The starting design is a 121-residue nanobody modelled against a bacterial repeat domain-containing protein, possibly just one domain of it. All structures and outcomes here come from computer prediction, and none from experiment.

Target: MVLAALLVIVASAACDNGPMEAGERGHDESGEESNASLTKTDVFDQTRGGARLILRWNETEQAFVGTAENVTSGVIRRVRVEVHLSNGTELGPTTPTDLASGESMPVRLDARGQVFDRWSAHAEVG

Starting nanobody: QVQLVESGGGLVQAGGSLRLSCAASGFTISVWRMEWYRQAPGKEREGVARSSGNGHGTRYADSVKGRFTISRDNAKNTVYLQMNSLKPEDTAVYYCNVGALGYGGSAFNYWGQGTQVTVSA

Backbone model:
Amino acid sequence: MVLAALLVIVASAACDNGPMEAGERGHDESGEESNASLTKTDVFDQTRGGARLILRWNETEQAFVGTAENVTSGVIRRVRVEVHLSNGTELGPTTPTDLASGESMPVRLDARGQVFDRWSAHAEVG
Amino acid sequence: QVQLVESGGGLVQAGGSLRLSCAASGFTISVWRMEWYRQAPGKEREGVARSSGNGHGTRYADSVKGRFTISRDNAKNTVYLQMNSLKPEDTAVYYCNVGALGYGGSAFNYWGQGTQVTVSA
Repeated sequence: MVLAALLVIVASAACDNGPMEAGERGHDESGEESNASLTKTDVFDQTRGGARLILRWNETEQAFVGTAENVTSGVIRRVRVEVHLSNGTELGPTTPTDLASGESMPVRLDARGQVFDRWSAHAEVG
Repeated sequence: QVQLVESGGGLVQAGGSLRLSCAASGFTISVWRMEWYRQAPGKEREGVARSSGNGHGTRYADSVKGRFTISRDNAKNTVYLQMNSLKPEDTAVYYCNVGALGYGGSAFNYWGQGTQVTVSA
């Protein structure tokens, strides 16, 4: 019930946010997950770079909904989320943000208008 | 169902103080990033203050640093915004929100009615 009402605001997060030009990470050598292997009833639950992403498809909302949690004792910089759909579309990344130790944030990626049957996701950091 | 209910606004003279409350229900605020936003007539909504989950710090807009303090009481599931040394330019509707990672759509947001703060010269 609670989760169904939780939508992601796209708007301003701009409380005293210094501009960060990313030292973007290069593509990892085995980083191509070429298939969207999860079905619309599966739950994604993986930790990458200390950020635990739990994400699922919400049919009513036509969106991927979940949480990102920093499971480390330090700050994780520039956390962002992407979803890959079986139709070839990539959703995201979400706007990069830092997560304090133990902090969680809701995650929402709108997929309105997308036709797909499988998906995958990952969190990026740094 | 998640609800955020803002209260504590009102009319105050410049230099005065107000304390806003944001009572949360449908979730427990302790690990979540909680934020205050404001919107003056004819202006874009702007972030005012942020409290990181698990007590890991606060951030403020430059225009309110030193005057406003965000805090929370996890036992009451409530976030506060103490506003001191108020100026006419602080006049706005104030909203509280849960910080989120988002992409696309008309993003959902926990705007209630907000609470009006009016600061007279």

Numbering runs sequentially along each chain, with no antibody scheme. The binder's CDR3 lies along a target strand, where L101 and Y103 make backbone hydrogen bonds to target P106, R108 and D110. In CDR1, R33 forms a salt bridge with target E103, while CDR2 meets the turn around target S101.

The first candidate is A100V/G102S/Y103S/G104D. The binder's A100 rests on target P106, both glycines only graze the target, and Y103 packs against target L91, G92 and L109. Is predicted binding weaker or stronger?

Result: Stronger, and this becomes the working design. The pose shifts, V100 adds contact with target V107, and S102 hydrogen-bonds to target T95. These gains may outweigh the lost tyrosine contacts and D104's like charge near target D110, but no single mutation can take the credit.

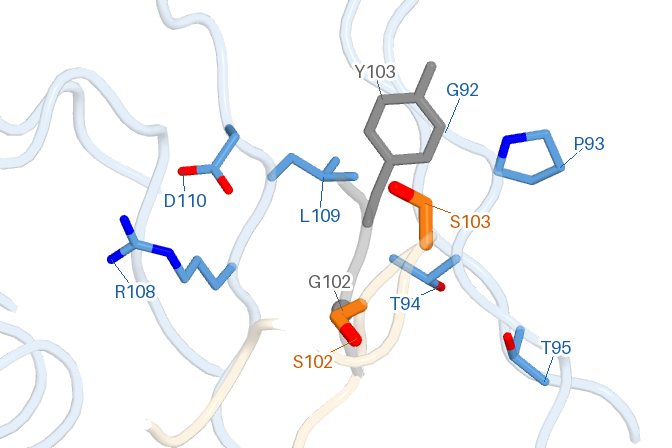
Y103S and G102S near target G92–T95 and R108–D110, with old side chains gray, new ones orange and target residues blue. Here and below, any dashes link polar atoms that lie close in one sampled model; the text counts only contacts that most of the models share.

Next comes S52T/N54S/G55F/A107P. Of these binder residues, only N54 makes a firm contact, a hydrogen bond to the backbone of target G102. Does the model favor this over the working design?

Result: No, it is far poorer. T52 and F55 gain packing, but the bond to target G102 disappears, as does R33's to target T97. Those losses may matter more.

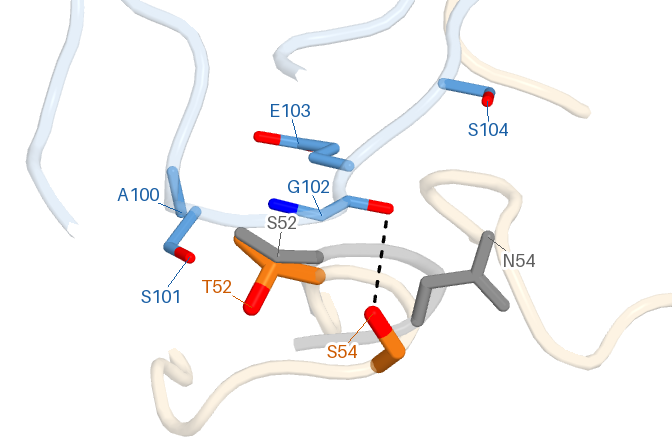
N54S and S52T beside target A100–S104.

F108Y adds a hydroxyl to a binder ring that touches target L3. Is the variant a weaker or stronger predicted partner?

Result: Weaker, it appears. The tyrosine lies against target R108 instead, with no hydrogen bond to repay the likely cost of bringing a polar group into the interface.

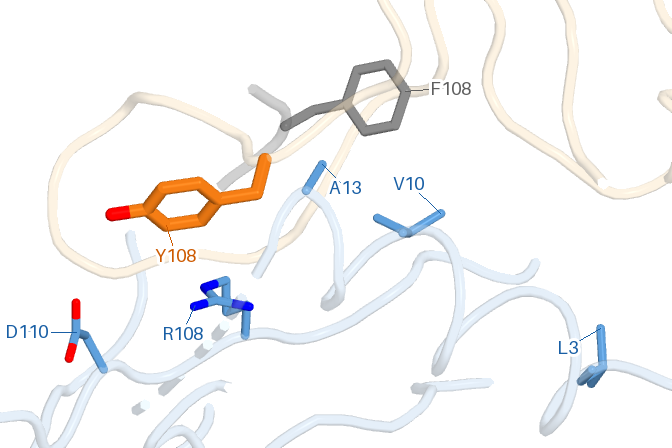
F108Y with target L3, R108 and D110.

S103R lengthens a binder residue that only brushes the target around G92 and L109. Weaker or stronger in the model?

Result: Weaker. Arginine hydrogen-bonds to the backbone of target G92, but binder F108 loses target L3. Confining a long, charged side chain may cost more than one bond returns.

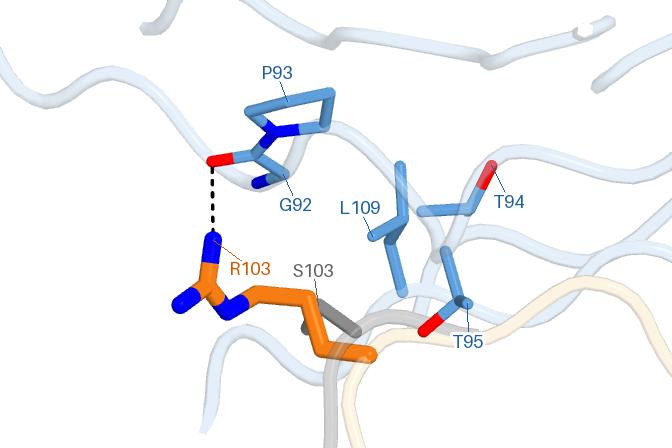
S103R near target G92–T95 and L109.

G99P replaces a binder glycine that skims target M105 and P106. Is this predicted to be a better binder?

Result: Yes, and it is carried forward. Proline packs against target M105, and in the shifted pose binder F108 moves onto target R108 and D110. Proline's restricted backbone may also hold CDR3 in a suitable shape.

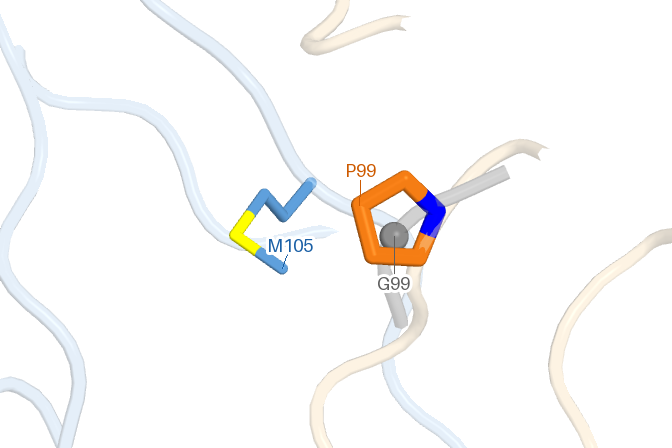
G99P beside target M105.

Now consider G53R/V98T/L101T/S102H. The binder's G53 bonds to target E103, V98 touches target P106, L101 nestles among target T94, T97, M105 and V107, and S102 bonds to target T95. Is the expected partnership weaker or stronger?

Result: Far weaker. The model cannot place the binder reliably, so there are no contacts to interpret or to pin on one mutation.

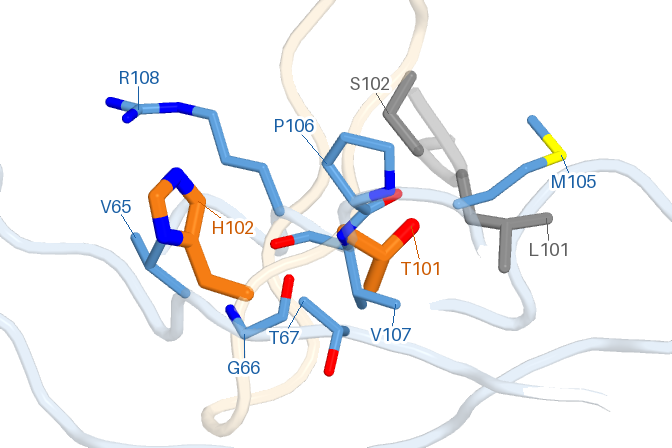
L101T and S102H overlaid on the earlier pose, near target V65–T67 and M105–R108.

P99S exchanges the binder proline on target M105 for serine. Does predicted binding weaken or strengthen?

Result: It weakens greatly. Serine hardly reaches M105, the pose moves, and binder F108 and Y110 lose target D110 and P106, respectively. Like glycine, serine lacks the ring that seems to provide both packing and stiffness.

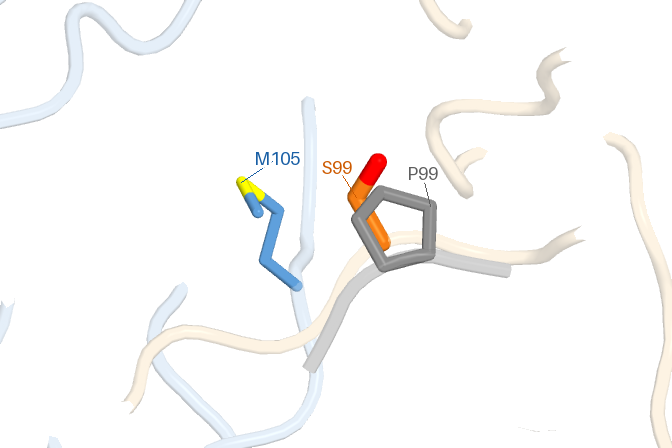
P99S beside target M105, with the old binder overlaid on the new pose.

L101F puts a ring where the binder's leucine sits among target T94, T97, M105 and V107. Does the model prefer it?

Result: No, the two are on par, so leucine stays. Phenylalanine also reaches target A68, V79 and L99, suggesting that this largely hydrophobic pocket accepts the ring without rewarding it.

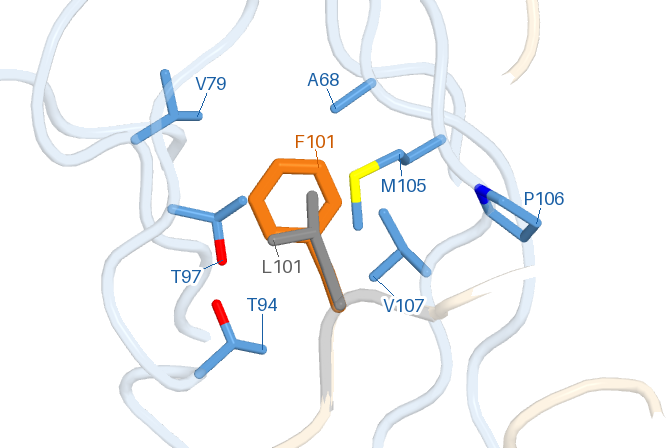
L101F among target A68, V79, T94, T97 and M105–V107.

L101W places a still larger side chain in the leucine's pocket. Is it a weaker or stronger partner in the prediction?

Result: Much weaker. Tryptophan adds hydrogen bonds to target T95 and T97, but the pose shifts. It is probably too bulky to fit comfortably, however many contacts it makes.

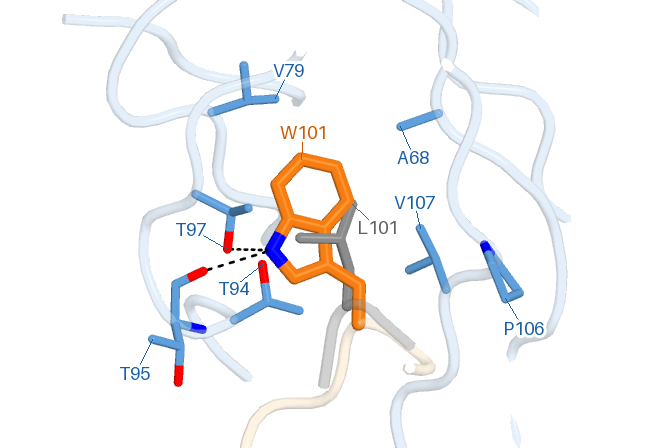
L101W among target A68, V79, T94, T95, T97 and V107.

L101G removes that pocket-filling side chain altogether. Weaker or stronger, as modelled?

Result: Weaker. The backbone bonds to target P106 and R108 survive, but the pocket packing goes, along with binder P99's contact with target M105. Backbone pairing apparently supplies only part of this position's value.

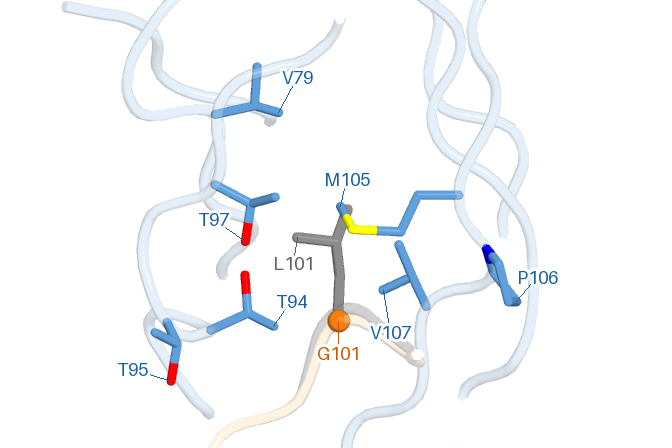
L101G near target V79, T94, T97 and M105–V107.

S102A takes the hydroxyl from a binder residue whose backbone bonds to target T95. Is the computed binding better?

Result: No, it is about level, and serine stays. Both backbone bonds persist through a change of pose, so the hydroxyl seems dispensable.

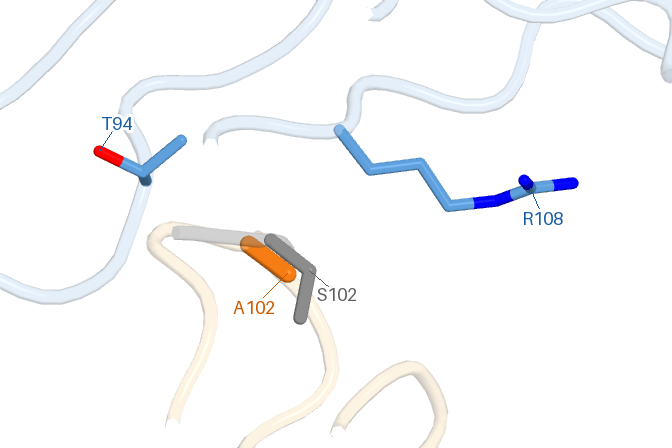
S102A near target T94 and R108, with the old binder overlaid on the new pose.

L101Y offers a hydroxyl-tipped ring in place of the leucine against target M105 and V107. Does it make a weaker or stronger predicted partner?

Result: Far weaker. Tyrosine bonds to the backbone of target T97, but the pose shifts and binder N54 and F108 lose target S101 and D110, respectively. Since phenylalanine is tolerated, the hydroxyl's extra length or polarity is the likely problem.

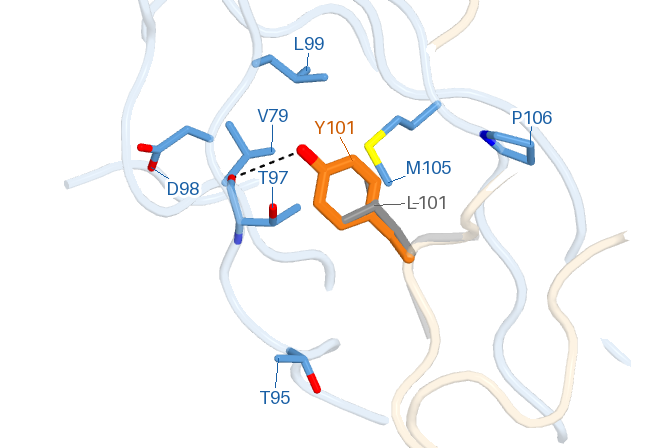
L101Y among target V79, T95, T97–L99 and M105.

V100A shortens the binder side chain lying on target P106 and V107. Weaker or stronger by prediction?

Result: Weaker. Alanine keeps P106 but loses V107, and the pose moves. Valine's branched shape probably covers this strand better.

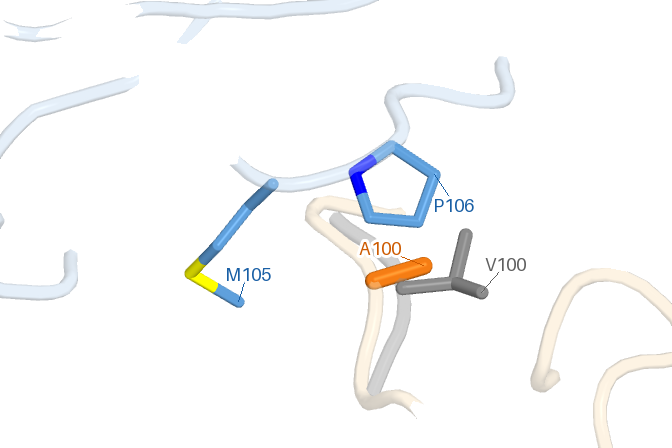
V100A near target M105 and P106, with the old binder overlaid on the new pose.

V31H/V100M/L101Y/F108Y alters the binder's V31, backbone-paired with target S104, and three residues that pack along target M105–D110. Is this a better binder in the model?

Result: No, it is much poorer, with no dependable pose. L101Y is a suspect given its showing alone, though the others may contribute.

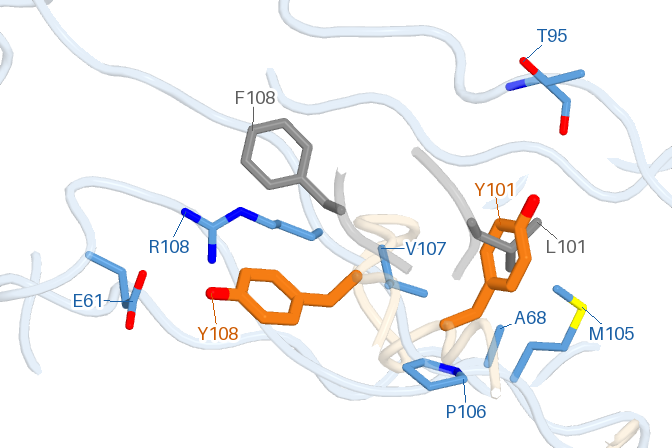
L101Y and F108Y overlaid on the earlier pose, near target A68, T95 and M105–R108.

S102D puts a charge on the binder residue bonded to target T95. Is the variant expected to be weaker or stronger?

Result: Apparently neither, so serine remains. The pose shifts, but the backbone-to-backbone bond to T95 holds, again suggesting that the main chain does the work.

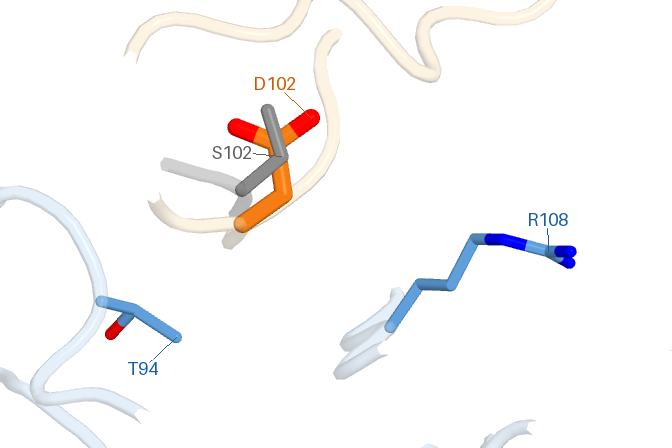
S102D near target T94 and R108, with the old binder overlaid on the new pose.

F108Y returns, this time with P99 in the binder and the phenylalanine resting on target R108 and D110. Is predicted binding weaker or stronger?

Result: Stronger, and it joins the working design. Tyrosine keeps both contacts and hydrogen-bonds to D110. The same mutation hurt earlier, so the pose that came with P99 probably gives the hydroxyl its partner.

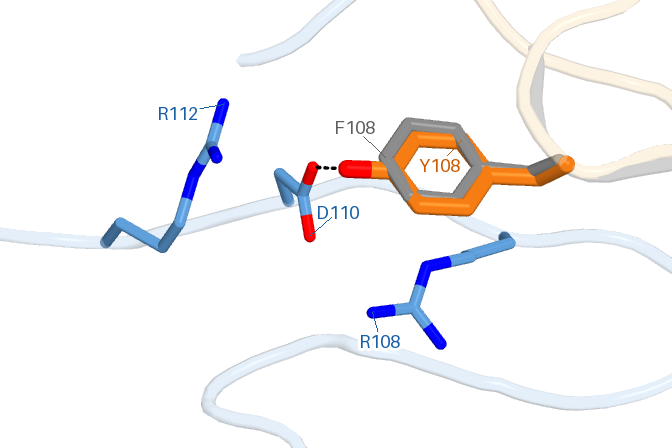
F108Y with target R108, D110 and R112.

S102H brings a ring to the binder position whose backbone pairs with target T95. Does the model rate it above the working design?

Result: No, it is poorer. Bonding to T95 persists, but binder R33 loses its bond to target T97. With alanine and aspartate tolerated, histidine's bulk may be the cause.

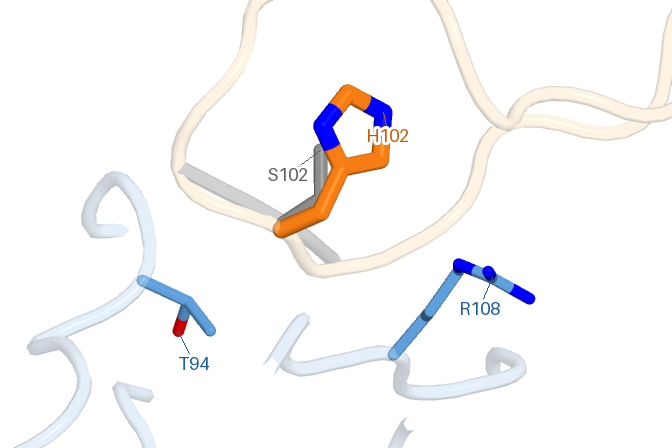
S102H near target T94 and R108, with the old binder overlaid on the new pose.

The best design overall carries G99P/A100V/G102S/Y103S/G104D/F108Y. It is predicted to bind far better than the start, with a confidently modelled interface.

Final nanobody: QVQLVESGGGLVQAGGSLRLSCAASGFTISVWRMEWYRQAPGKEREGVARSSGNGHGTRYADSVKGRFTISRDNAKNTVYLQMNSLKPEDTAVYYCNVPVLSSDGSAYNYWGQGTQVTVSA

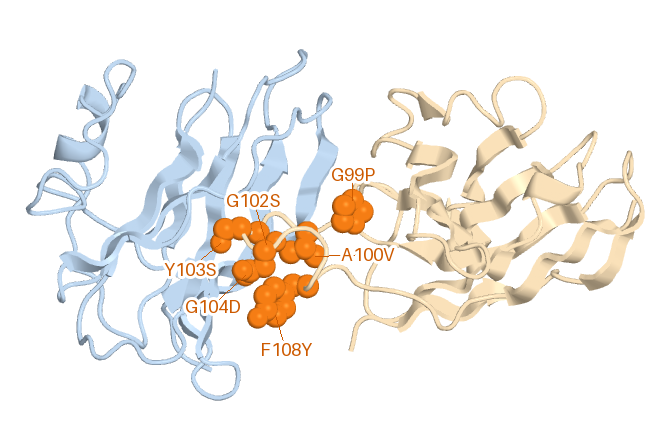
The final complex, with the target pale blue, the binder pale orange and the side chains changed from the start as orange spheres.

For this target, the predictions favor a CDR3 that pairs its backbone with target T95, P106 and R108 and anchors leucine or phenylalanine at binder position 101. They prefer proline at binder 99 against target M105, valine at 100 over target P106 and V107, and a small residue at 102. Tyrosine suits binder 108 when it can hydrogen-bond to target D110. Binder R33's salt bridge to target E103 and CDR2's hydrogen bonds persist from start to finish and look worth keeping, though neither is tested alone.

In the binder, the predictions argue against tryptophan, tyrosine or glycine at 101, serine at 99, histidine at 102 and arginine at 103. Extra contacts seem to help only when the side chain fits without disturbing the rest of the interface.